# Fitting a minibinder to a DUF3800 domain-containing protein

A flexible-looking stretch of protein, rich in leucine and proline, poses an awkward chemical problem. Its greasy side chains need cover, its exposed backbone needs hydrogen-bond partners, and charged residues lie close by. The site considered here, on a DUF3800 domain-containing protein from Streptomycetaceae, combines such a stretch with parts of a strand, helices and other loops. All structures and outcomes below come from computer prediction, and none has been measured in a laboratory.

Target sequence: MDEVTPLLPEAILPFRLLKVPHVAKFGTVATRIFYLDDSGTVDTGFIVYGWLEIDIVYWSRALRCWLDFRKKLYRDTGIPADFEIHSTKFINGRDRPSTDARWNRSKENRRVVAQQALAQLAYMPSARAGAVYRCTDKKGAAYGEERAAVYTATLHHLDRQLAGSGDHGIIVMDGDGSDLSYQREHRKLKLATRHIVEDPWFAASDTNQPVQVADLLAYTAYQATLKHAGKKFMWDWWGRHLPAADVPLHL

Starting binder, 87 residues: SSEEDEEEDRLKSELKALLSALEAAAKAKDVKGVAAAARKIKALLDGHDVDPERKRYVLGIVKYVIRKVLSAIGENPELEEVLRELG

Predicted structure:
């Protein structure tokens, strides 16, 4: 039990609650971008996909909110706004994000920043988070096959949600595009009825900050579901900081 | 409009008070207090034209608090029913 962690988030109700009549989205067809990343390892048997979802109508405003957060973070901590945050390296103290060496030595400083990053999603118009996971005892090539199967199940899950609202989606993934298995899984969706359009687009995380957010979401979901004894401090982060998100879905 | 701003301010004030009551009841492991606060929060939100995404956020906070209480005290039928009521 972490007695120093407040039960409620620090920034309760950072936004307007009442509808603004001229911004009603109910019944409006939308296109959404899903920035998606994986987490988990064969050693733990977990396969996790996490994503940040943004309606393209709100994309510029949502990105502005994130970039303003990064500017403030630089002022507060010395972490440059363009520093590539890799969540596993960052949280585990295996990088030097700040220009202030004393800042970098504190794991607690890093945990505060990671939680602030998760909490920022509530400020970003249309931003939503999601995650799925599966546990497997498969190893080697069979683990890779299971990872592909989980990706396919993730696509069907998102495609059903999009179909239910009449929306369409585009998947942007972390990677260099060398693993063609993702393209093959997209092409299994029925062309006549699919709501996920195109094969996945691949973006390098060092130049795409929403992909870095997806990395944090996937890692957070991974630790929320795996519950590694050494990561107890983050087991509650998904529920605590992403209350609008469904709990990670077991596929 | 200034009427909508006044409604927003009253809504936020009432909601913050209820969230504070929820937290206090949860820290005390007061099951009845947690259930009452959660139901009042839901009723308050249902009584206003709240943005659906913001409503989901606030109810998500309430559900998170209830799940923390359940983790500490074990199964409780009333709190599990409240979770179902919240959606």

In the starting model, the binder's first helix lies along the target's N-terminal loop, from Leu7 to Leu18. A binder loop pairs with the target's backbone at Leu17 and Lys19, and the binder's third helix faces the target's Arg128 and the region from Asp236 to Ala244. Each round makes one change to the template, meaning the best design so far, and is judged against it.

## Round 1: glycine 60 to valine

Changing glycine 60 to valine gives a much lower predicted affinity than the template's. Gly60, in the binder's third helix, only grazes the target's Pro243, and with valine in its place the model finds no reliable binding arrangement. Glycine lets a helix approach another surface closely, so a branched side chain may simply have no room here. Gly60 stays.

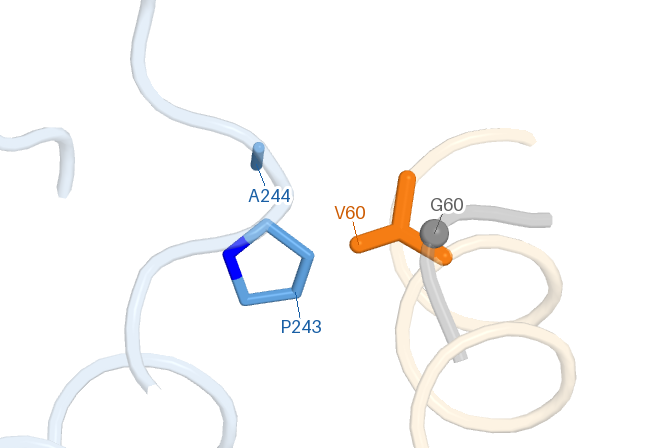
Glycine 60 to valine near the target's Pro243 and Ala244, with the old side chain in gray, the new one in orange and target residues in blue. Dashes in these pictures mark polar contacts in a single prediction; the description keeps to bonds found in a majority of the models.

## Round 2: tyrosine 64 to phenylalanine

The variant with tyrosine 64 changed to phenylalanine is predicted to associate more readily than the template. Tyr64, in the third helix, rests against the target's Gly239 and Arg240. Phe64 keeps that footing and also reaches the target's Asp236. Removing the hydroxyl may let the ring settle more closely without burying a polar group. The gain comes even though the binder's Lys68 now sits near the like-charged Arg240 of the target. This variant becomes the template.

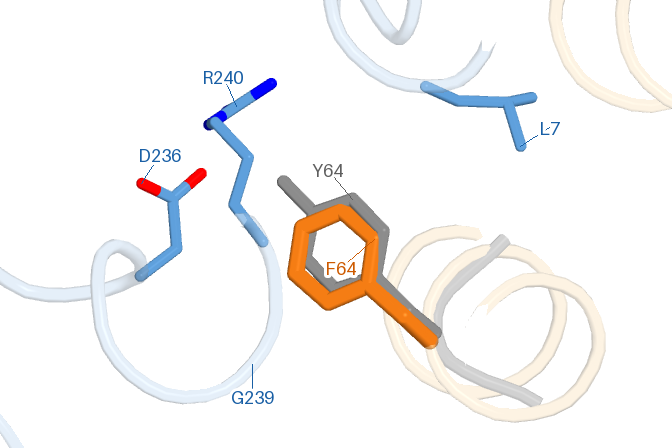
Tyrosine 64 to phenylalanine, with the target's Leu7, Asp236, Gly239 and Arg240.

## Round 3: aspartate 51 to glutamate

Aspartate 51 to glutamate is likely a wash. This binder loop residue forms a backbone-to-backbone hydrogen bond with the target's Leu17, which survives the longer side chain. Glu51 also touches the target's Lys19, to no evident benefit. An interaction made by the main chain can be fairly indifferent to the side chain attached. The template keeps Asp51.

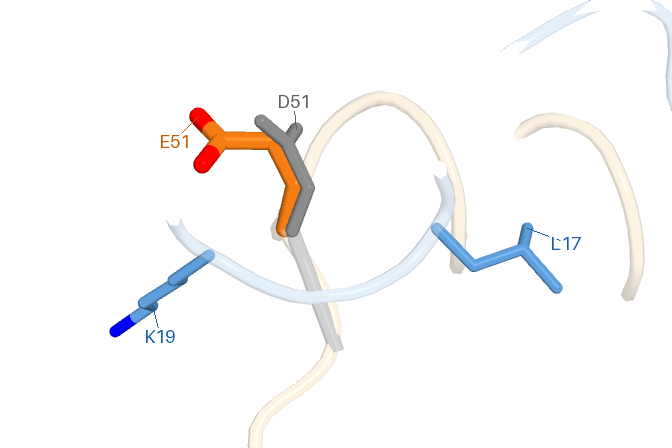
Aspartate 51 to glutamate beside the target's Leu17 and Lys19.

## Round 4: glutamate 53 to tyrosine

According to the structural model, changing glutamate 53 to tyrosine increases binding to the target. Glu53, near the start of the third helix, forms a salt bridge with the target's Arg128. Tyr53 instead lies against both Arg128 and Ala244, and the binder's Ala72 picks up a contact with the target's Met1. An exposed salt bridge competes with water, whereas a ring can cover an arginine and its nonpolar neighbor together, which may be the better bargain here. Tyr53 joins Phe64 in the template.

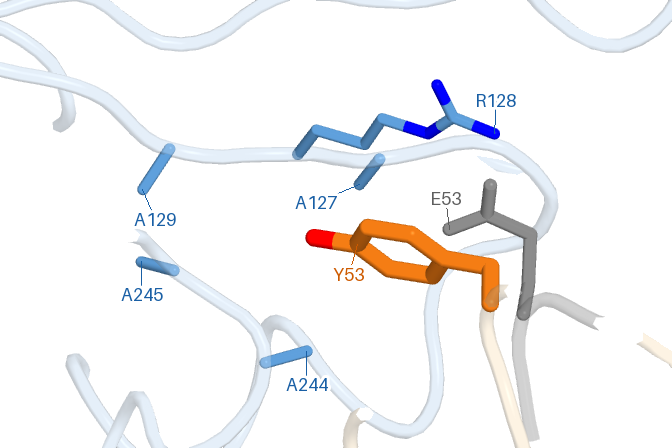
Glutamate 53 to tyrosine among the target's Ala127, Arg128, Ala129, Ala244 and Ala245.

## Round 5: alanine 21 to glutamate

Predicted binding holds steady when alanine 21 becomes glutamate. The position lies in the binder's first helix, and neither side chain makes a lasting contact with the target. The added charge presumably faces solvent. Ala21 is retained.

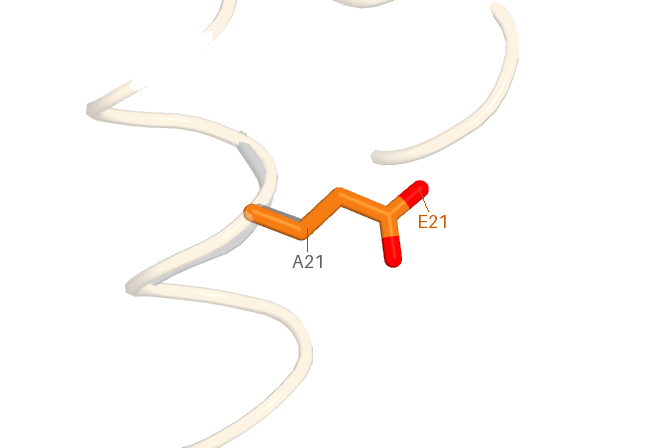
Alanine 21 to glutamate, with no target residue near enough to be drawn.

## Round 6: glutamate 8 to lysine

Modeling suggests that the binder loses a great deal of affinity when glutamate 8 becomes lysine. Glu8, in the first helix, lies against the target's Arg16 and Leu17 and hydrogen-bonds to the backbone of Leu17 and Leu18. Lys8 has no stable contact, and the binder adopts a different pose. Lysine cannot accept hydrogen bonds as a carboxylate does, and its positive charge is probably unwelcome near the target's Arg16 and Lys19. The template keeps Glu8.

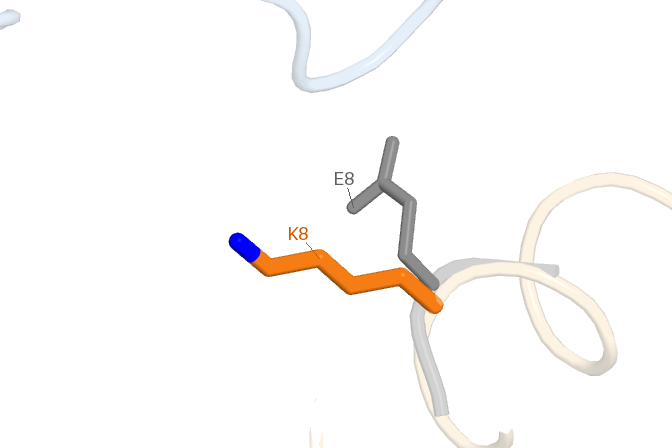
Glutamate 8 to lysine, with the old binder overlaid on the new pose and no target residue close enough to show.

## Round 7: tyrosine 53 to tryptophan

Changing tyrosine 53 to tryptophan yields a predicted affinity similar to the template's. The larger ring meets the same target residues, Arg128 and Ala244. This patch appears to accept either aromatic side chain, with no reward for extra area. Tyr53 remains.

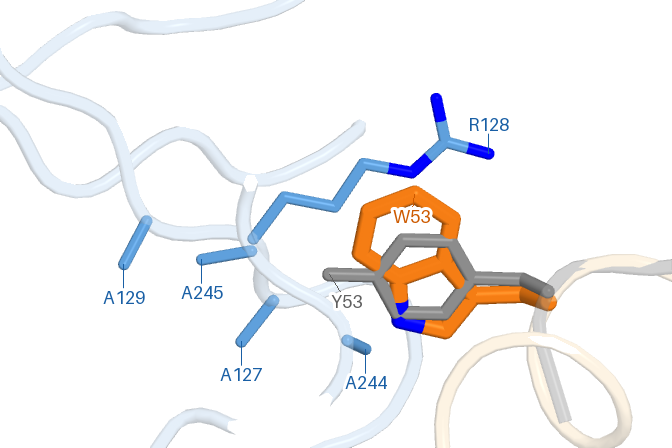
Tyrosine 53 to tryptophan, shown with the target's Ala127, Arg128, Ala129, Ala244 and Ala245.

## Round 8: leucine 15 to phenylalanine

With leucine 15 changed to phenylalanine, the binder is expected to associate less readily. Both side chains reach from the first helix to the target's Leu13, but the surroundings change. The binder's Lys16 loses its contact with Leu13 and its Ala72 leaves the target's Met1, while its Glu8 gains a contact with the target's Leu18. The broad, rigid ring may nudge the helix out of its fit, so matching hydrophobicity need not mean matching shape. Leu15 stays.

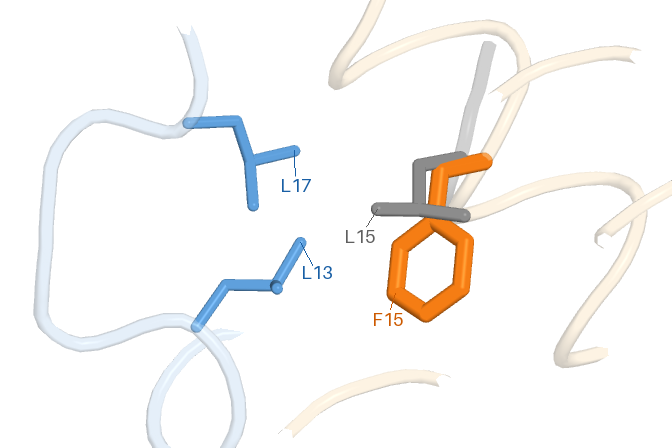
Leucine 15 to phenylalanine next to the target's Leu13 and Leu17.

## Round 9: arginine 54 to alanine

Arginine 54 to alanine probably makes little difference. In the current template, this third-helix arginine leans on the target's Phe15. Ala54 still touches Phe15 and also meets the target's Leu17, which gains the binder's Lys12 as a neighbor and loses its Val50. The useful contact seems to come from atoms near the backbone, leaving the charged tip dispensable. The template is unchanged.

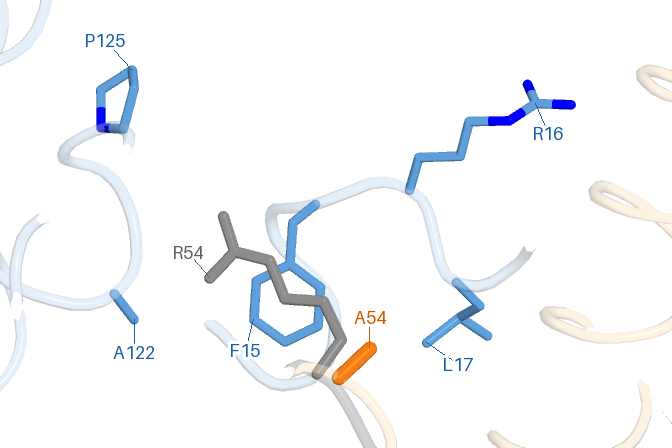
Arginine 54 to alanine, with the target's Phe15, Arg16, Leu17, Ala122 and Pro125.

## Round 10: arginine 56 to tryptophan

In the structural model, changing arginine 56 to tryptophan sharply decreases binding. In the template, this third-helix arginine touches the target's Ala244, hydrogen-bonds to its backbone and forms a salt bridge with the target's Asp246. Trp56 preserves both interactions with Ala244 and adds contact with the target's Arg128, but the salt bridge is gone.

Other binder residues also let go of the target: Tyr53 of Ala244, Ile61 of Pro9 and Phe64 of Asp236. New contacts from the binder's Glu8 to the target's Leu18, and from its Arg54 to the backbone of the target's Ala122, do not compensate. Besides removing a charge pair, the bulky ring probably crowds Tyr53 and unseats the helix. Arg56 is kept.

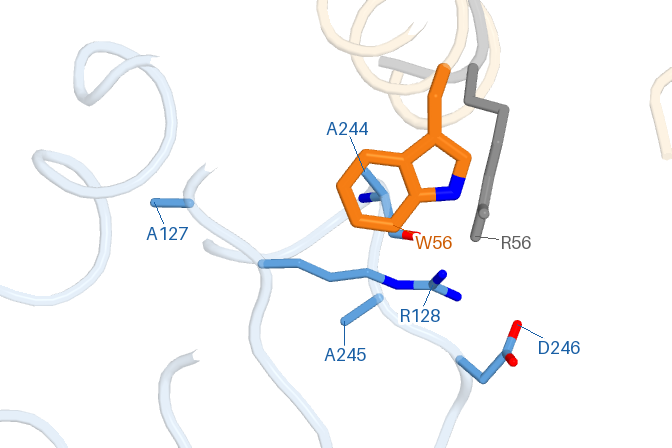
Arginine 56 to tryptophan near the target's Arg128, Ala244, Ala245 and Asp246.

## Round 11: leucine 11 to glutamate

Predicted binding worsens when leucine 11 becomes glutamate. Leu11, in the first helix, nestles against the target's Leu17 and Leu18, whereas Glu11 makes no persistent contact. The loss spreads along the binder's helix: Asp5 gives up its salt bridge to the target's Arg16, Glu7 its contact with Leu18, and Glu8 its hydrogen bond to the Leu17 backbone. A carboxylate is costly to bury against leucines, and the hydrophobic contact it replaces probably holds those neighbors in position. Leu11 remains.

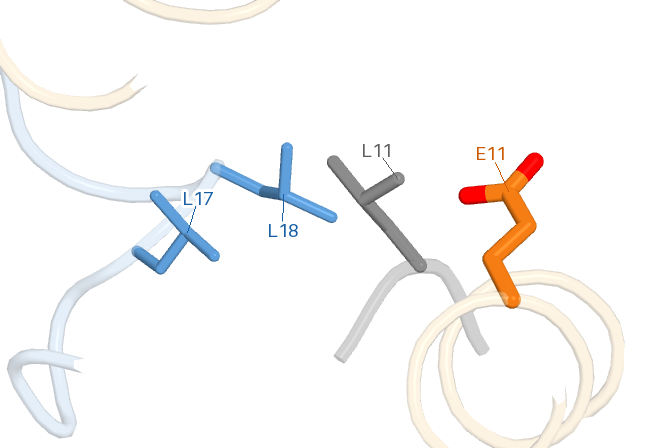
Leucine 11 to glutamate opposite the target's Leu17 and Leu18.

## Round 12: phenylalanine 64 to serine

Modeling indicates a severe loss of affinity upon changing phenylalanine 64 to serine. Phe64 spans the target's Asp236, Gly239 and Arg240, and with serine there no trustworthy complex emerges. Tyrosine and phenylalanine both support a bound arrangement, which suggests that a broad ring is needed to cover the flat surface around the target's glycine. The template keeps Phe64.

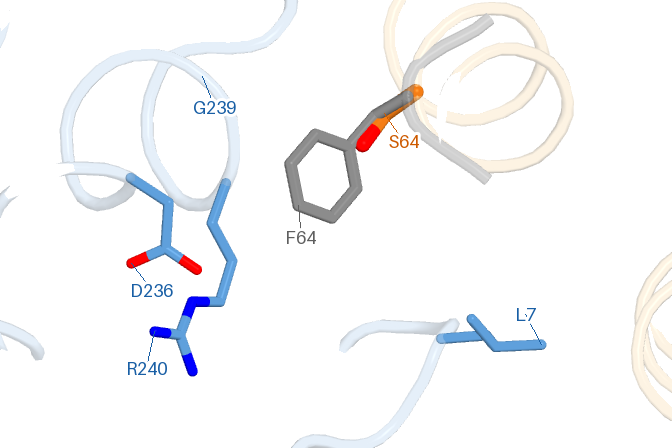
Phenylalanine 64 to serine, with the target's Leu7, Asp236, Gly239 and Arg240.

## Round 13: glutamate 8 to methionine

Changing glutamate 8 to methionine leaves the predicted affinity about level with the template's. Met8 gives up glutamate's hydrogen bonds and its contacts with the target's Arg16 and Leu17, settling against Leu18 and Lys19 as the pose shifts. The binder's Glu7 trades the target's Leu18 for a salt bridge with Lys19, and its Leu15 and Lys16 reach the target's Phe15. Meanwhile the binder's Asp5 parts from the target's Arg16, and its Leu11 from Leu17.

Glutamate is therefore not indispensable in the model. A neutral, flexible side chain finds compensating contacts, which suggests that lysine's difficulty in round 6 lies largely in its charge. Glu8 stays.

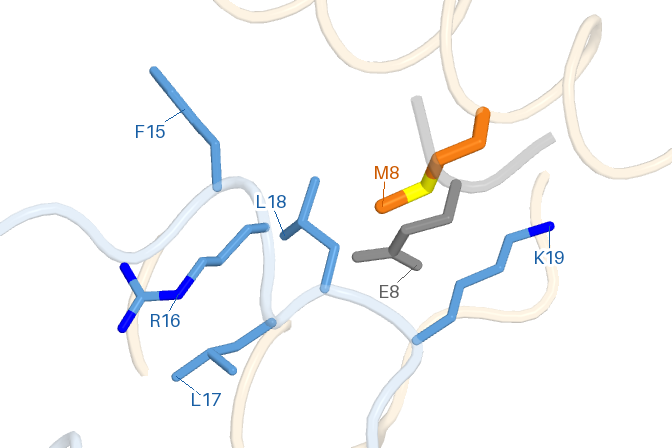
Glutamate 8 to methionine along the target's Phe15, Arg16, Leu17, Leu18 and Lys19.

## Round 14: isoleucine 61 to serine

The variant with isoleucine 61 changed to serine is predicted to associate more readily than the template. Ile61, in the third helix, touches the target's Pro9 and Pro243, while Ser61 touches only Pro9. The binder's Lys12 exchanges packing against the target's Leu13 for a hydrogen bond to its backbone and a contact with Leu17, and the binder's Glu8 gains the target's Leu18. The binder's Glu23 and Tyr57 lose the target's Leu8 and Phe15, respectively.

These mixed gains and losses do not clearly explain the result. Possibly the smaller side chain gives the target's N-terminal loop room to settle. Ser61 enters the template.

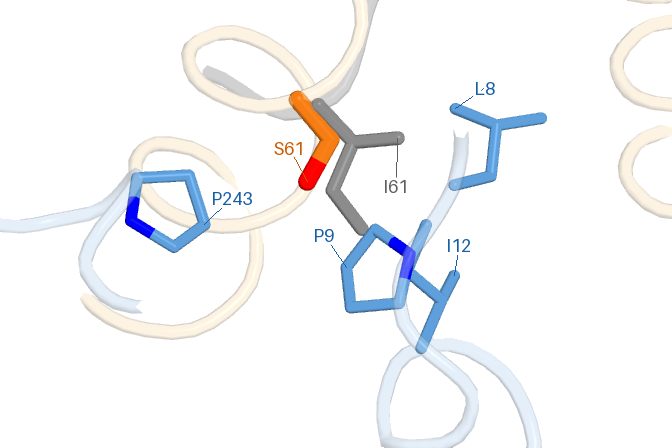
Isoleucine 61 to serine, shown with the target's Leu8, Pro9, Ile12 and Pro243.

## Round 15: glutamate 4 to leucine

Glutamate 4 to leucine is likely neutral. Glu4, near the start of the first helix, touches the target's Pro21, and Leu4 touches Leu18 as well. At the edge of the interface, the additional hydrophobic contact may be too exposed to matter. The template retains Glu4.

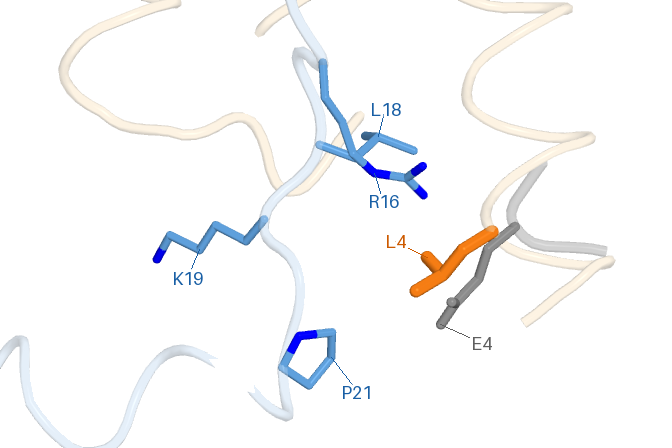
Glutamate 4 to leucine near the target's Arg16, Leu18, Lys19 and Pro21.

## The resulting design

The best design is the template from round 14, which carries tyrosine 64 to phenylalanine, glutamate 53 to tyrosine and isoleucine 61 to serine. All three lie in the third helix. Its predicted binding is far better than that of the starting binder, and its interface is modeled with confidence.

Final sequence: SSEEDEEEDRLKSELKALLSALEAAAKAKDVKGVAAAARKIKALLDGHDVDPYRKRYVLGSVKFVIRKVLSAIGENPELEEVLRELG

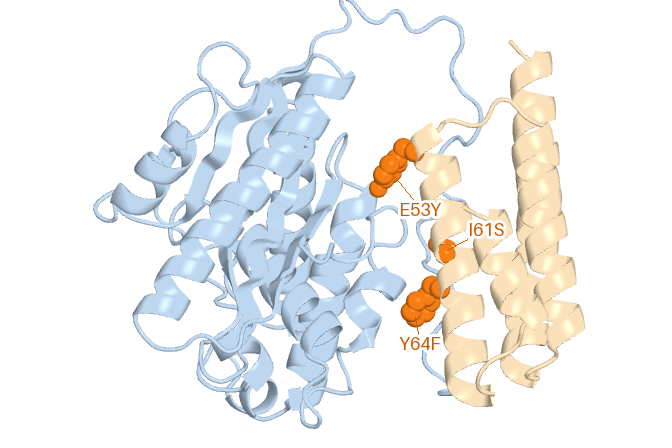
The whole final complex, with the target in pale blue, the binder in pale orange and the side chains that differ from the start as orange spheres.

## What this target wants from a binder

Along the binder's third helix, the predictions favor rings in specific places and small residues in others. Position 64 calls for an aromatic over the target's Gly239 and Arg240, with phenylalanine preferred to tyrosine. Position 53 takes tyrosine or tryptophan against the target's Arg128 and Ala244. Position 56 does best with arginine, which can reach the target's Ala244 backbone and, in some models, Asp246. Glycine at 60 and serine at 61 are favored over the branched alternatives tried.

Along the first helix, the predictions favor leucine at 11 against the target's Leu17 and Leu18, and leucine at 15 against its Leu13. Position 8 suits glutamate, which bonds to the target's backbone, although methionine serves about as well in a shifted pose. The binder's Asp49 and Asp51 pair with the target's backbone, and its Tyr57 lies among the target's Pro9, Ile12, Ala122 and Pro243, but the importance of these contacts is untested. Binder positions 4, 21, 51 and 54 tolerate the substitutions tried.

The predictions argue against a positive charge at binder position 8, a negative charge at 11, bulky rings at 15 or 56, a branched side chain at 60, and loss of the ring at 64. An added contact is no guarantee of a predicted gain, so each change has to be judged together with its effect on its neighbors.